The starting design is a nanobody modelled against the UPF0235 protein DD706_18810 from Nitrospirota, or possibly one domain of it.

Target: MELARCVIERLEGIEIRIFIQPRASKTEMVGLHGEALKIRIASPPVDGQANAELCRYLARHVGVPQQCVQLISGFSSRQKRVFITGKTLAEIGAVLSKSPSLKNPEHPRGK

Starting nanobody: QVQLQESGGGLVQAGGSLRLSCAGSGRTISTYYMAWFRQAPGKEREFVSSIDLSGSTAVYRDSVKGRFTIARDNAANAVYLQMNSLKPEDTAVYYCAARRQNTIDYYWGQGTQVTVSS

Backbone model:
Amino acid sequence: MELARCVIERLEGIEIRIFIQPRASKTEMVGLHGEALKIRIASPPVDGQANAELCRYLARHVGVPQQCVQLISGFSSRQKRVFITGKTLAEIGAVLSKSPSLKNPEHPRGK
Amino acid sequence: QVQLQESGGGLVQAGGSLRLSCAGSGRTISTYYMAWFRQAPGKEREFVSSIDLSGSTAVYRDSVKGRFTIARDNAANAVYLQMNSLKPEDTAVYYCAARRQNTIDYYWGQGTQVTVSS
């Protein structure tokens, strides 16, 4: 249920609300921030570097080609909307739910 | 705006092949991500395949991977879907669609019927 607050099903995939925290030591999903998925970004907050790292991370985590992860809005904002295609809502949800930090927000596990 | 017209649909026996074509007009398709969707009666329209601007990266719905091949020819302003090893569950109206980078809205063709008989 937690991921439902940040995801909108679309015809080709999903739209997901993201809140980024740049200048982190590593890129990782950390849970929900309001109606957004909070992700720490291992990148300085300069000229789209955080955006590129976010999209790269999501593409690798979900298991889709880079072209299947596109920023829709929030290019200069910590609050972003990302369009993920190439998999269904069920498939993307299953992959994201396997992340240790998102499996259970109260009980993240380093598996 | 870009206009899309599909062709090449028809009736085919299971195991057969069809090649769908999508002709673009009004604008070149070279700046659009191109995709095929399909819709069977009583079902929601579903993604089949997509291809990036250069044609270098193609994506397929799992159920058609290995059987269908998407290709684009920007010089001809066209996109194709080669459908091999067709199955009755592939029966649907197939739609060509175009989407600009960093948007979620498609421009749609009119659709072409594909019917696979057992």

Residues are numbered sequentially along each chain, not by an antibody scheme. Every structure and binding outcome here is computed, and none is measured.

The nanobody's CDR3 lies against the target's strand residues Gln70, Leu71, Ile72 and Phe83. CDR1 and CDR2 meet the target around helical Gln67, while framework aromatics and CDR3's Tyr106 cover the target loop carrying Leu11 and Glu12. This design is our first running best.

## Candidate 1: positions 57 and 102

With Thr57→Ser and Asn102→Gly, predicted binding is much weaker. Thr57 packs against the target's Pro65 and Gln67, while Asn102 hydrogen-bonds to the target's Gln70 and Leu71. Both swaps trim side chains, but the variant has no reliable pose to show which matters.

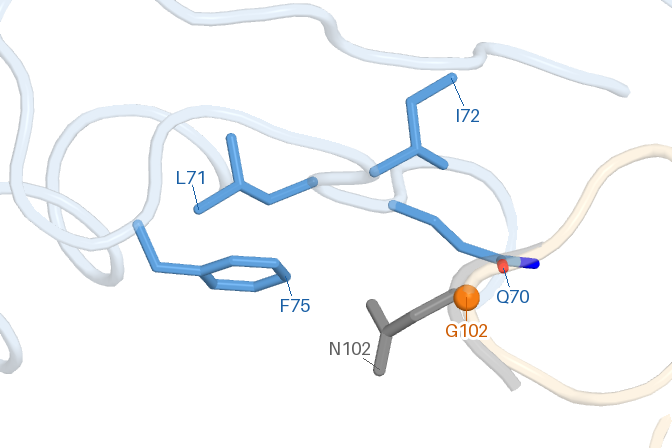
Asn102→Gly near the target's Gln70, Leu71, Ile72 and Phe75, with the old side chain gray, the new one orange and target residues blue. In every panel, a dashed line is a polar contact in that particular model; the description keeps to bonds found in a majority of the models.

## Candidate 2: positions 33 and 103

Tyr33→His with Thr103→Leu brings a large predicted loss. Tyr33 rests on the target's Gln67 and hydrogen-bonds to its Gln70, whereas Thr103 only grazes the strands. The shorter histidine may not reach as tyrosine does, though the placement is uncertain and leucine could also be responsible.

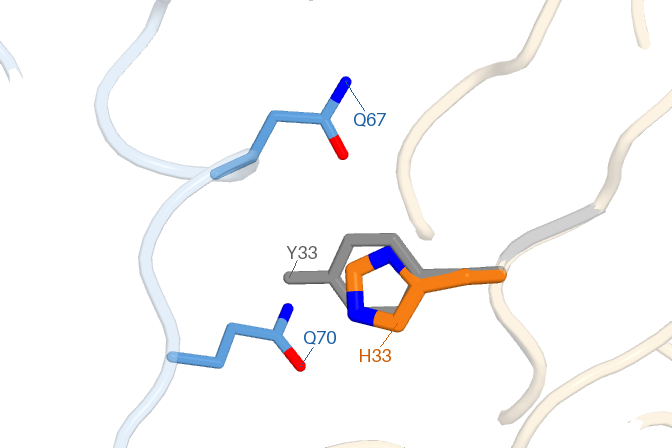
Tyr33→His, overlaid on the earlier pose, with the target's Gln67 and Gln70.

## Candidate 3: positions 101 and 104

Gln101→Ile plus Ile104→Gln ranks far lower. Gln101 hardly meets the target, but Ile104 sits on its Ile72 and Phe83. A polar amide plausibly suits that greasy patch poorly, although no dependable pose emerges to support this.

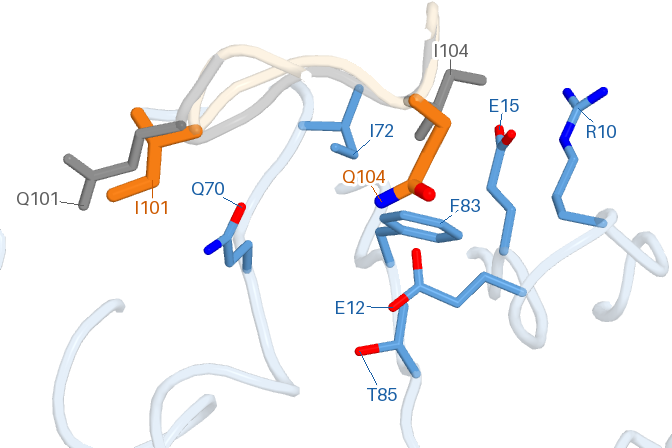
Ile104→Gln and Gln101→Ile, overlaid on the earlier pose, with target residues including Gln70, Ile72 and Phe83.

## Candidate 4: positions 57 and 101

Combining Thr57→His and Gln101→Ile is predicted to bind worse. Histidine puts a polar ring where threonine meets the target's Pro65 and Gln67, and isoleucine removes an amide near its Gln70. The docking is too uncertain to separate their effects.

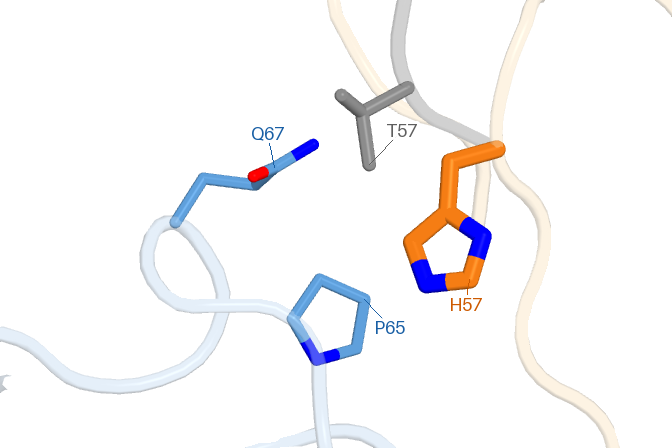
Thr57→His beside the target's Pro65 and Gln67.

## Candidate 5: positions 101 and 102

Gln101→Tyr and Asn102→Met together are predicted to be very damaging. Methionine cannot copy asparagine's side-chain hydrogen bond to the target's Leu71 backbone, and both newcomers add bulk to CDR3. Crowding is possible, but the complex is not modelled convincingly.

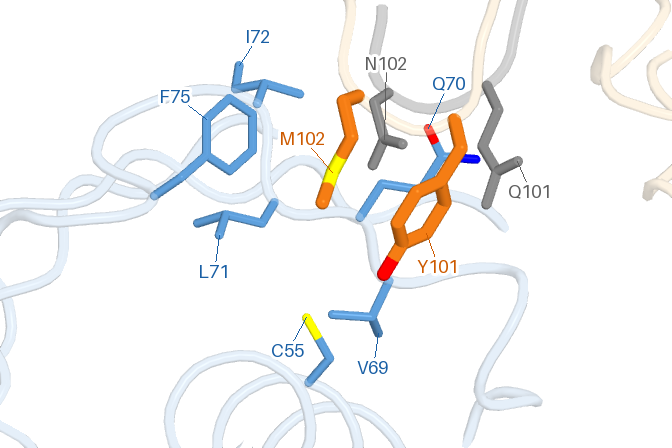
Asn102→Met and Gln101→Tyr, with target residues including Gln70, Leu71 and Ile72.

## Candidate 6: position 106

Tyr106→Phe alone gives a large predicted loss. Tyr106 both packs on and hydrogen-bonds to the target's Glu12. Phenylalanine keeps the ring and lacks only the hydroxyl, so that bond probably matters, even though the variant's own pose is unresolved.

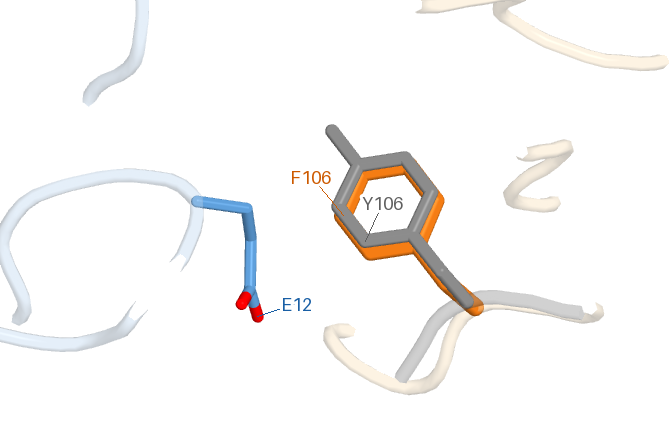
Tyr106→Phe next to the target's Glu12.

## Candidate 7: position 106

Predicted binding is also much weaker with Tyr106→Ala. Ring and hydroxyl both go, leaving little to offer the target's Glu12, and no trustworthy pose remains. This fits a need for a hydrogen-bond donor with tyrosine's reach.

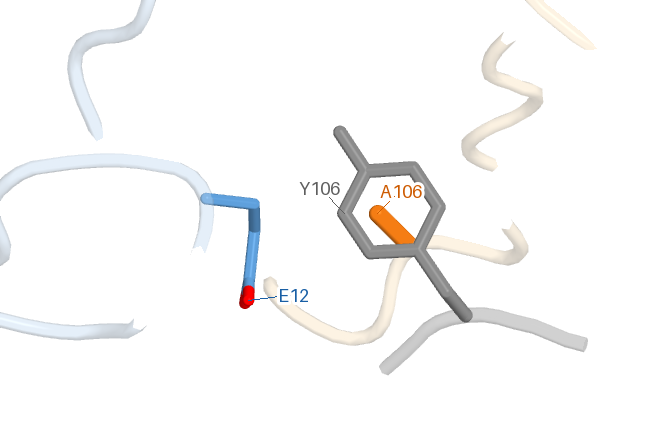
Tyr106→Ala next to the target's Glu12.

## Candidate 8: positions 57 and 106

Thr57→Leu with Tyr106→Trp ranks far lower and lacks a clear pose. Tryptophan can donate a hydrogen bond, but from a different position on a larger ring, so it may miss the target's Glu12. Leucine's extra bulk near the target's Pro65 could contribute too.

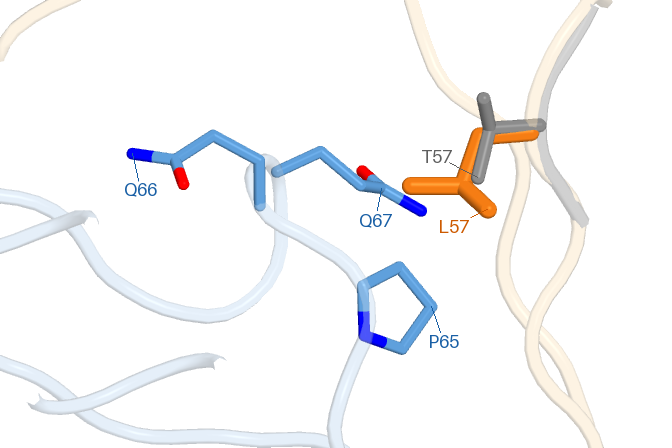
Thr57→Leu, overlaid on the earlier pose, with the target's Pro65, Gln66 and Gln67.

## Candidate 9: positions 33 and 50

Tyr33→Arg and Ser50→Asp are predicted to bind far worse, with no settled placement. Arginine replaces the ring lying on the target's Gln67 with a flexible, charged chain. Ser50 just brushes the target's Glu12, where aspartate would bring two negative charges together.

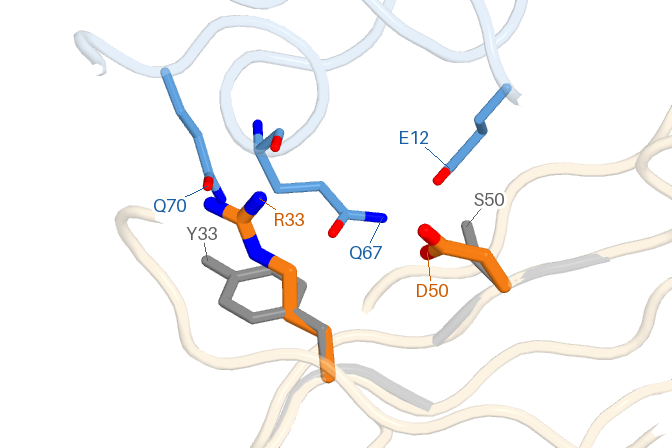
Tyr33→Arg and Ser50→Asp, overlaid on the earlier pose, with the target's Glu12, Gln67 and Gln70.

## Candidate 10: positions 50 and 103

Pairing Ser50→Asp with Thr103→Val produces another large predicted loss. Repulsion from the target's Glu12 is again a suspect. However, valine also removes a hydroxyl from CDR3, and the uncertain pose leaves both explanations open.

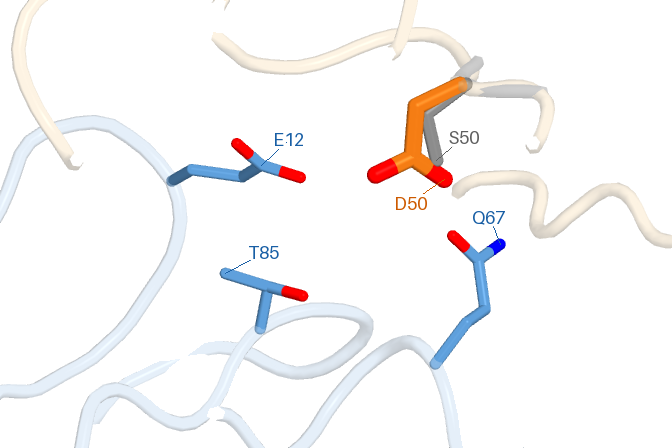
Ser50→Asp, overlaid on the earlier pose, with the target's Glu12, Gln67 and Thr85.

## Candidate 11: positions 99 and 104

For Arg99→Phe plus Ile104→Ala, predicted binding is much weaker. Arg99 hydrogen-bonds to the target's Gln70 and joins Ile104 against its Phe83. Phenylalanine cannot make that bond and alanine covers less hydrophobic surface, so either could explain why the model finds no firm pose.

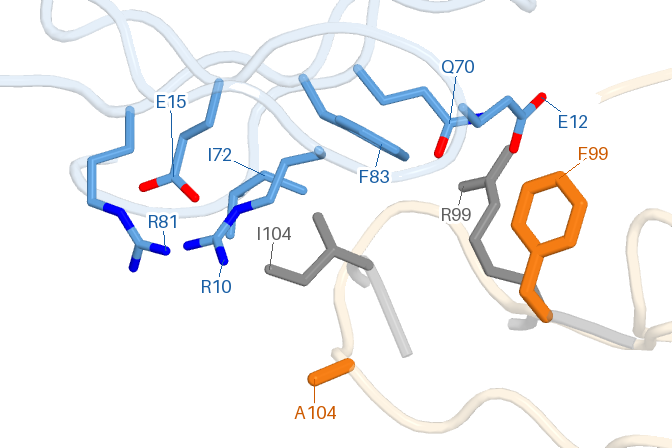
Ile104→Ala and Arg99→Phe, overlaid on the earlier pose, with target residues including Gln70, Ile72 and Phe83.

## Candidate 12: position 50

Ser50→Asn is predicted to be advantageous. Where serine scarcely reaches the target's Glu12, asparagine hydrogen-bonds to it, and the nanobody's Phe47 gains packing on the target's Gly86. Asparagine is about aspartate's size but is a neutral donor, which likely suits a carboxylate partner. This candidate becomes the running best.

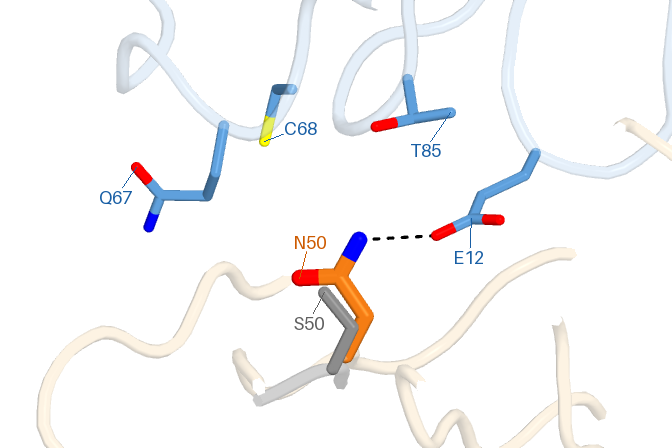
Ser50→Asn with the target's Glu12, Gln67, Cys68 and Thr85.

## Candidate 13: position 33

Added to that design, Tyr33→Gln ranks far lower. Tyr33 touches the target only lightly in the running best, whereas glutamine hydrogen-bonds to the target's Gln70 and Gln67 backbone. The nanobody's Asp52, Thr57 and Gln101 gain hydrogen bonds too. These contacts do not explain the predicted loss, a reminder that extra bonds need not improve a design.

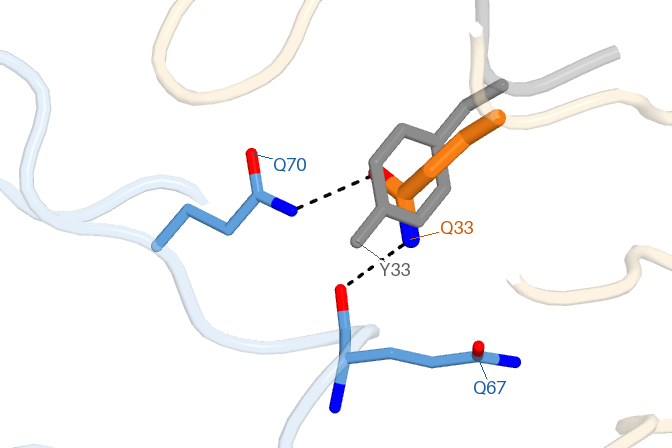
Tyr33→Gln beside the target's Gln67 and Gln70.

## Candidate 14: positions 56 and 57

With Ser56→Thr and Thr57→Tyr, predicted binding is much stronger. Position 56 makes no steady target contact before or after. Tyr57 extends threonine's packing on the target's Pro65 to Cys68, plausibly because a broad ring covers these nonpolar residues well.

Elsewhere, the nanobody's Ile104 gains the target's Arg10, while its Phe37, Phe47 and Val59 lose packing on the target's Glu12, Gly86 and Pro65, respectively. Tyrosine looks the likelier contributor, but the swaps come together, and both carry forward into the new running best.

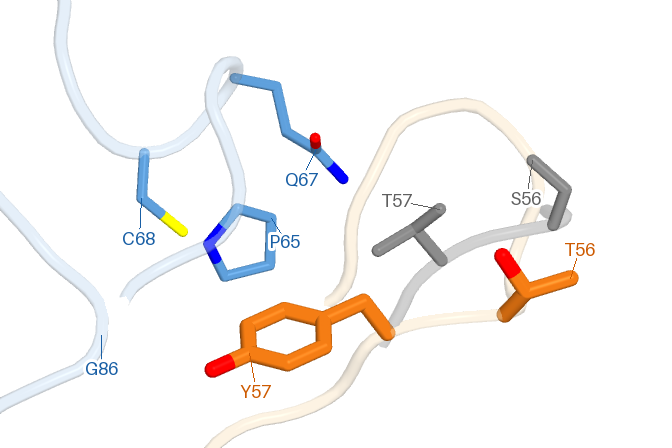
Thr57→Tyr and Ser56→Thr with the target's Pro65, Gln67, Cys68 and Gly86.

## Candidate 15: position 103

Thr103→Asn is predicted to be very damaging, and the pose becomes unreliable. Threonine only skims the target's Gln70, Ile72 and Phe83, so direct contacts offer little explanation. Its branched side chain may help shape CDR3.

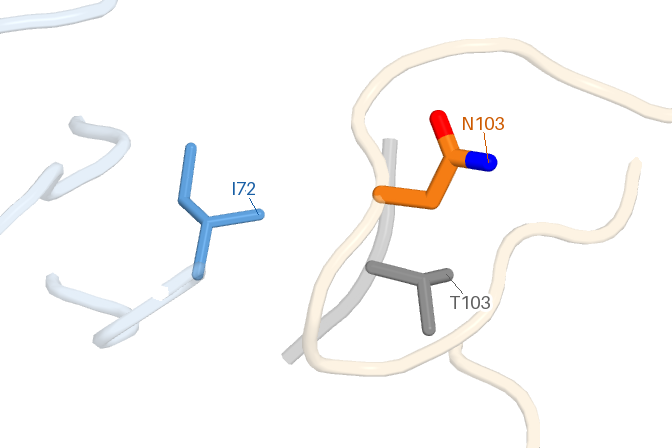
Thr103→Asn near the target's Ile72.

## Candidate 16: position 102

Asn102→Gly is predicted to be tolerated, ranking about level with the running best, which stays. Glycine loses the bond to the target's Leu71 but keeps the backbone bond to its Gln70. The nanobody's Gln101 gains packing on that Gln70, its Tyr33 loses packing on the target's Gln67, and its Asp62 nears the like-charged target Glu91.

The asparagine side chain seems dispensable here. That casts suspicion on Thr57→Ser in candidate 1, though the background differs.

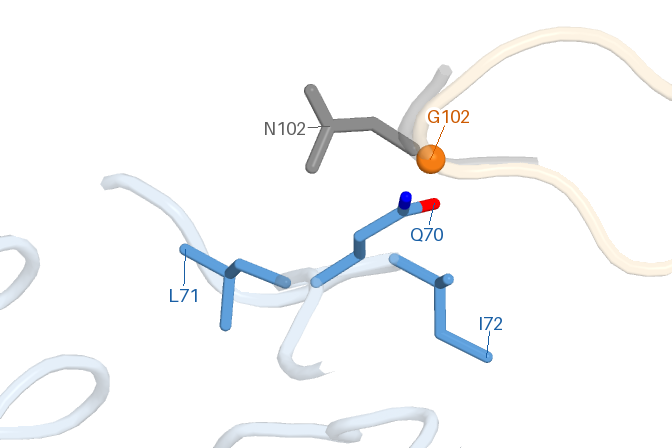
Asn102→Gly with the target's Gln70, Leu71 and Ile72.

## Candidate 17: position 57

Tyr57→Ser is predicted to bind worse. Serine only grazes the target's Pro65 and Gln67, giving up the ring's packing. The packing lost in candidate 14 returns, but the nanobody loses Asp52's hydrogen bond to the target's Gln67, Arg99's salt bridge to its Glu12 and Ile104's contact with its Arg10. Since Thr56 remains, this isolates a benefit of tyrosine over serine, perhaps through seating the whole interface.

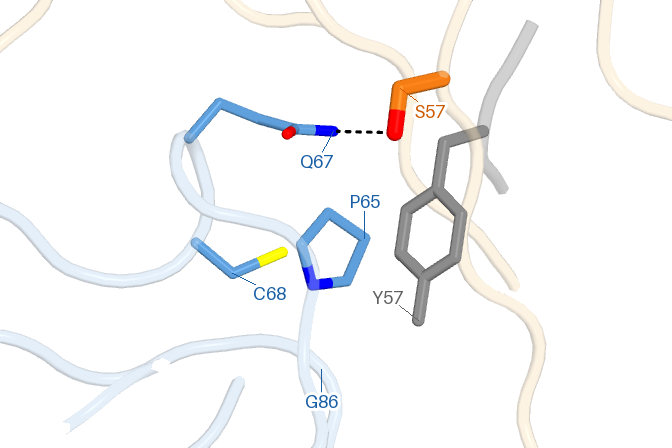
Tyr57→Ser with the target's Pro65, Gln67, Cys68 and Gly86.

## Candidate 18: position 33

Tyr33→Phe brings a large predicted loss. In the running best, tyrosine packs on the target's Gln67 and hydrogen-bonds to its Gln70. Phenylalanine merely packs on Gln70, and the nanobody's Asn102 loses its bond to the target's Leu71. Since glutamine also fares badly, this position probably needs ring and hydroxyl together.

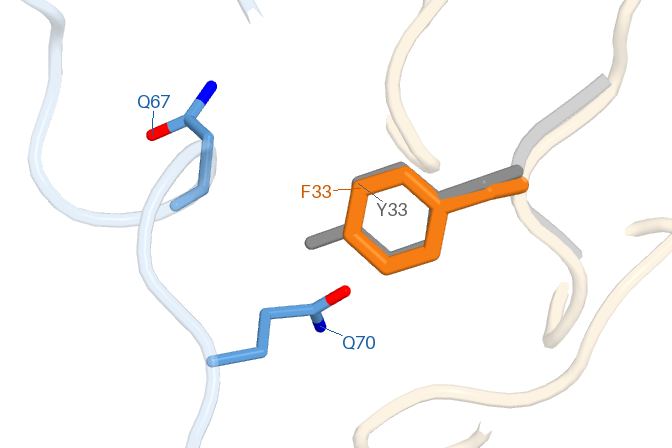
Tyr33→Phe beside the target's Gln67 and Gln70.

## Candidate 19: positions 57 and 106

Tyr57→Leu with Tyr106→Met ranks far lower and cannot be placed with confidence. One ring is removed from the target's Pro65 and Cys68, the other from its Leu11 and Glu12. Both replacements are hydrophobic, but neither supplies a flat face or a hydroxyl, and either could be costly.

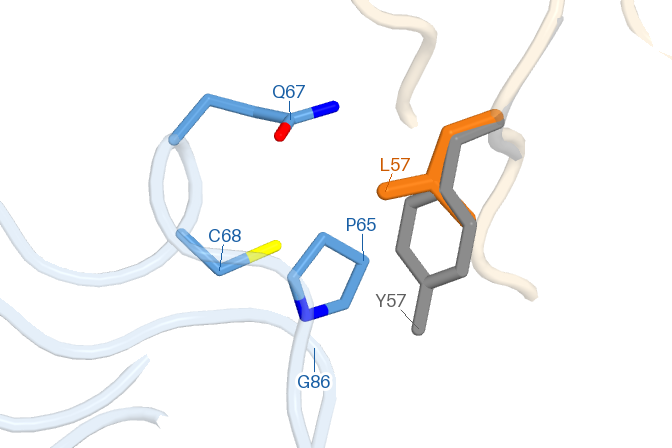
Tyr57→Leu, overlaid on the earlier pose, with the target's Pro65, Gln67, Cys68 and Gly86.

## What this target wants

The best design overall is candidate 14, carrying Ser50→Asn, Ser56→Thr and Thr57→Tyr. It is predicted to bind far better than the start, with moderate confidence in the modelled interface.

Final nanobody: QVQLQESGGGLVQAGGSLRLSCAGSGRTISTYYMAWFRQAPGKEREFVSNIDLSGTYAVYRDSVKGRFTIARDNAANAVYLQMNSLKPEDTAVYYCAARRQNTIDYYWGQGTQVTVSS

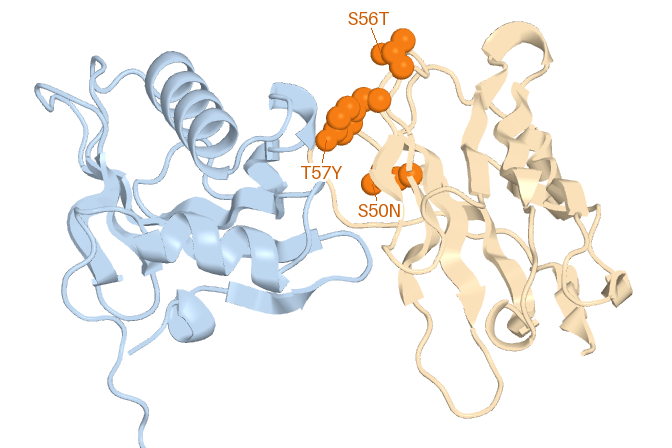
The final complex, with the target pale blue, the binder pale orange and side chains that differ from the start as orange spheres.

The predictions favor surrounding the target's Glu12 with donors and positive charge: the nanobody's Asn50, Tyr106 and Arg99. They also favor tyrosine at binder position 33, against the target's Gln67 and Gln70, and at 57, over its Pro65 and Cys68.

Hydrophobic Ile104 suits the target's Ile72 and Phe83, although it and Arg99 are only ever changed alongside other residues. Framework Phe37, Phe47 and Trp108 cover the target's Leu11 and Glu12 but go untested. In CDR3, the predictions favor keeping Thr103 despite its light contact, while position 102 can keep its backbone bond with glycine.

They argue against removing the hydroxyl at 33 or 106, shrinking 57 to serine and, more tentatively, placing an acid at 50 beside the target's Glu12.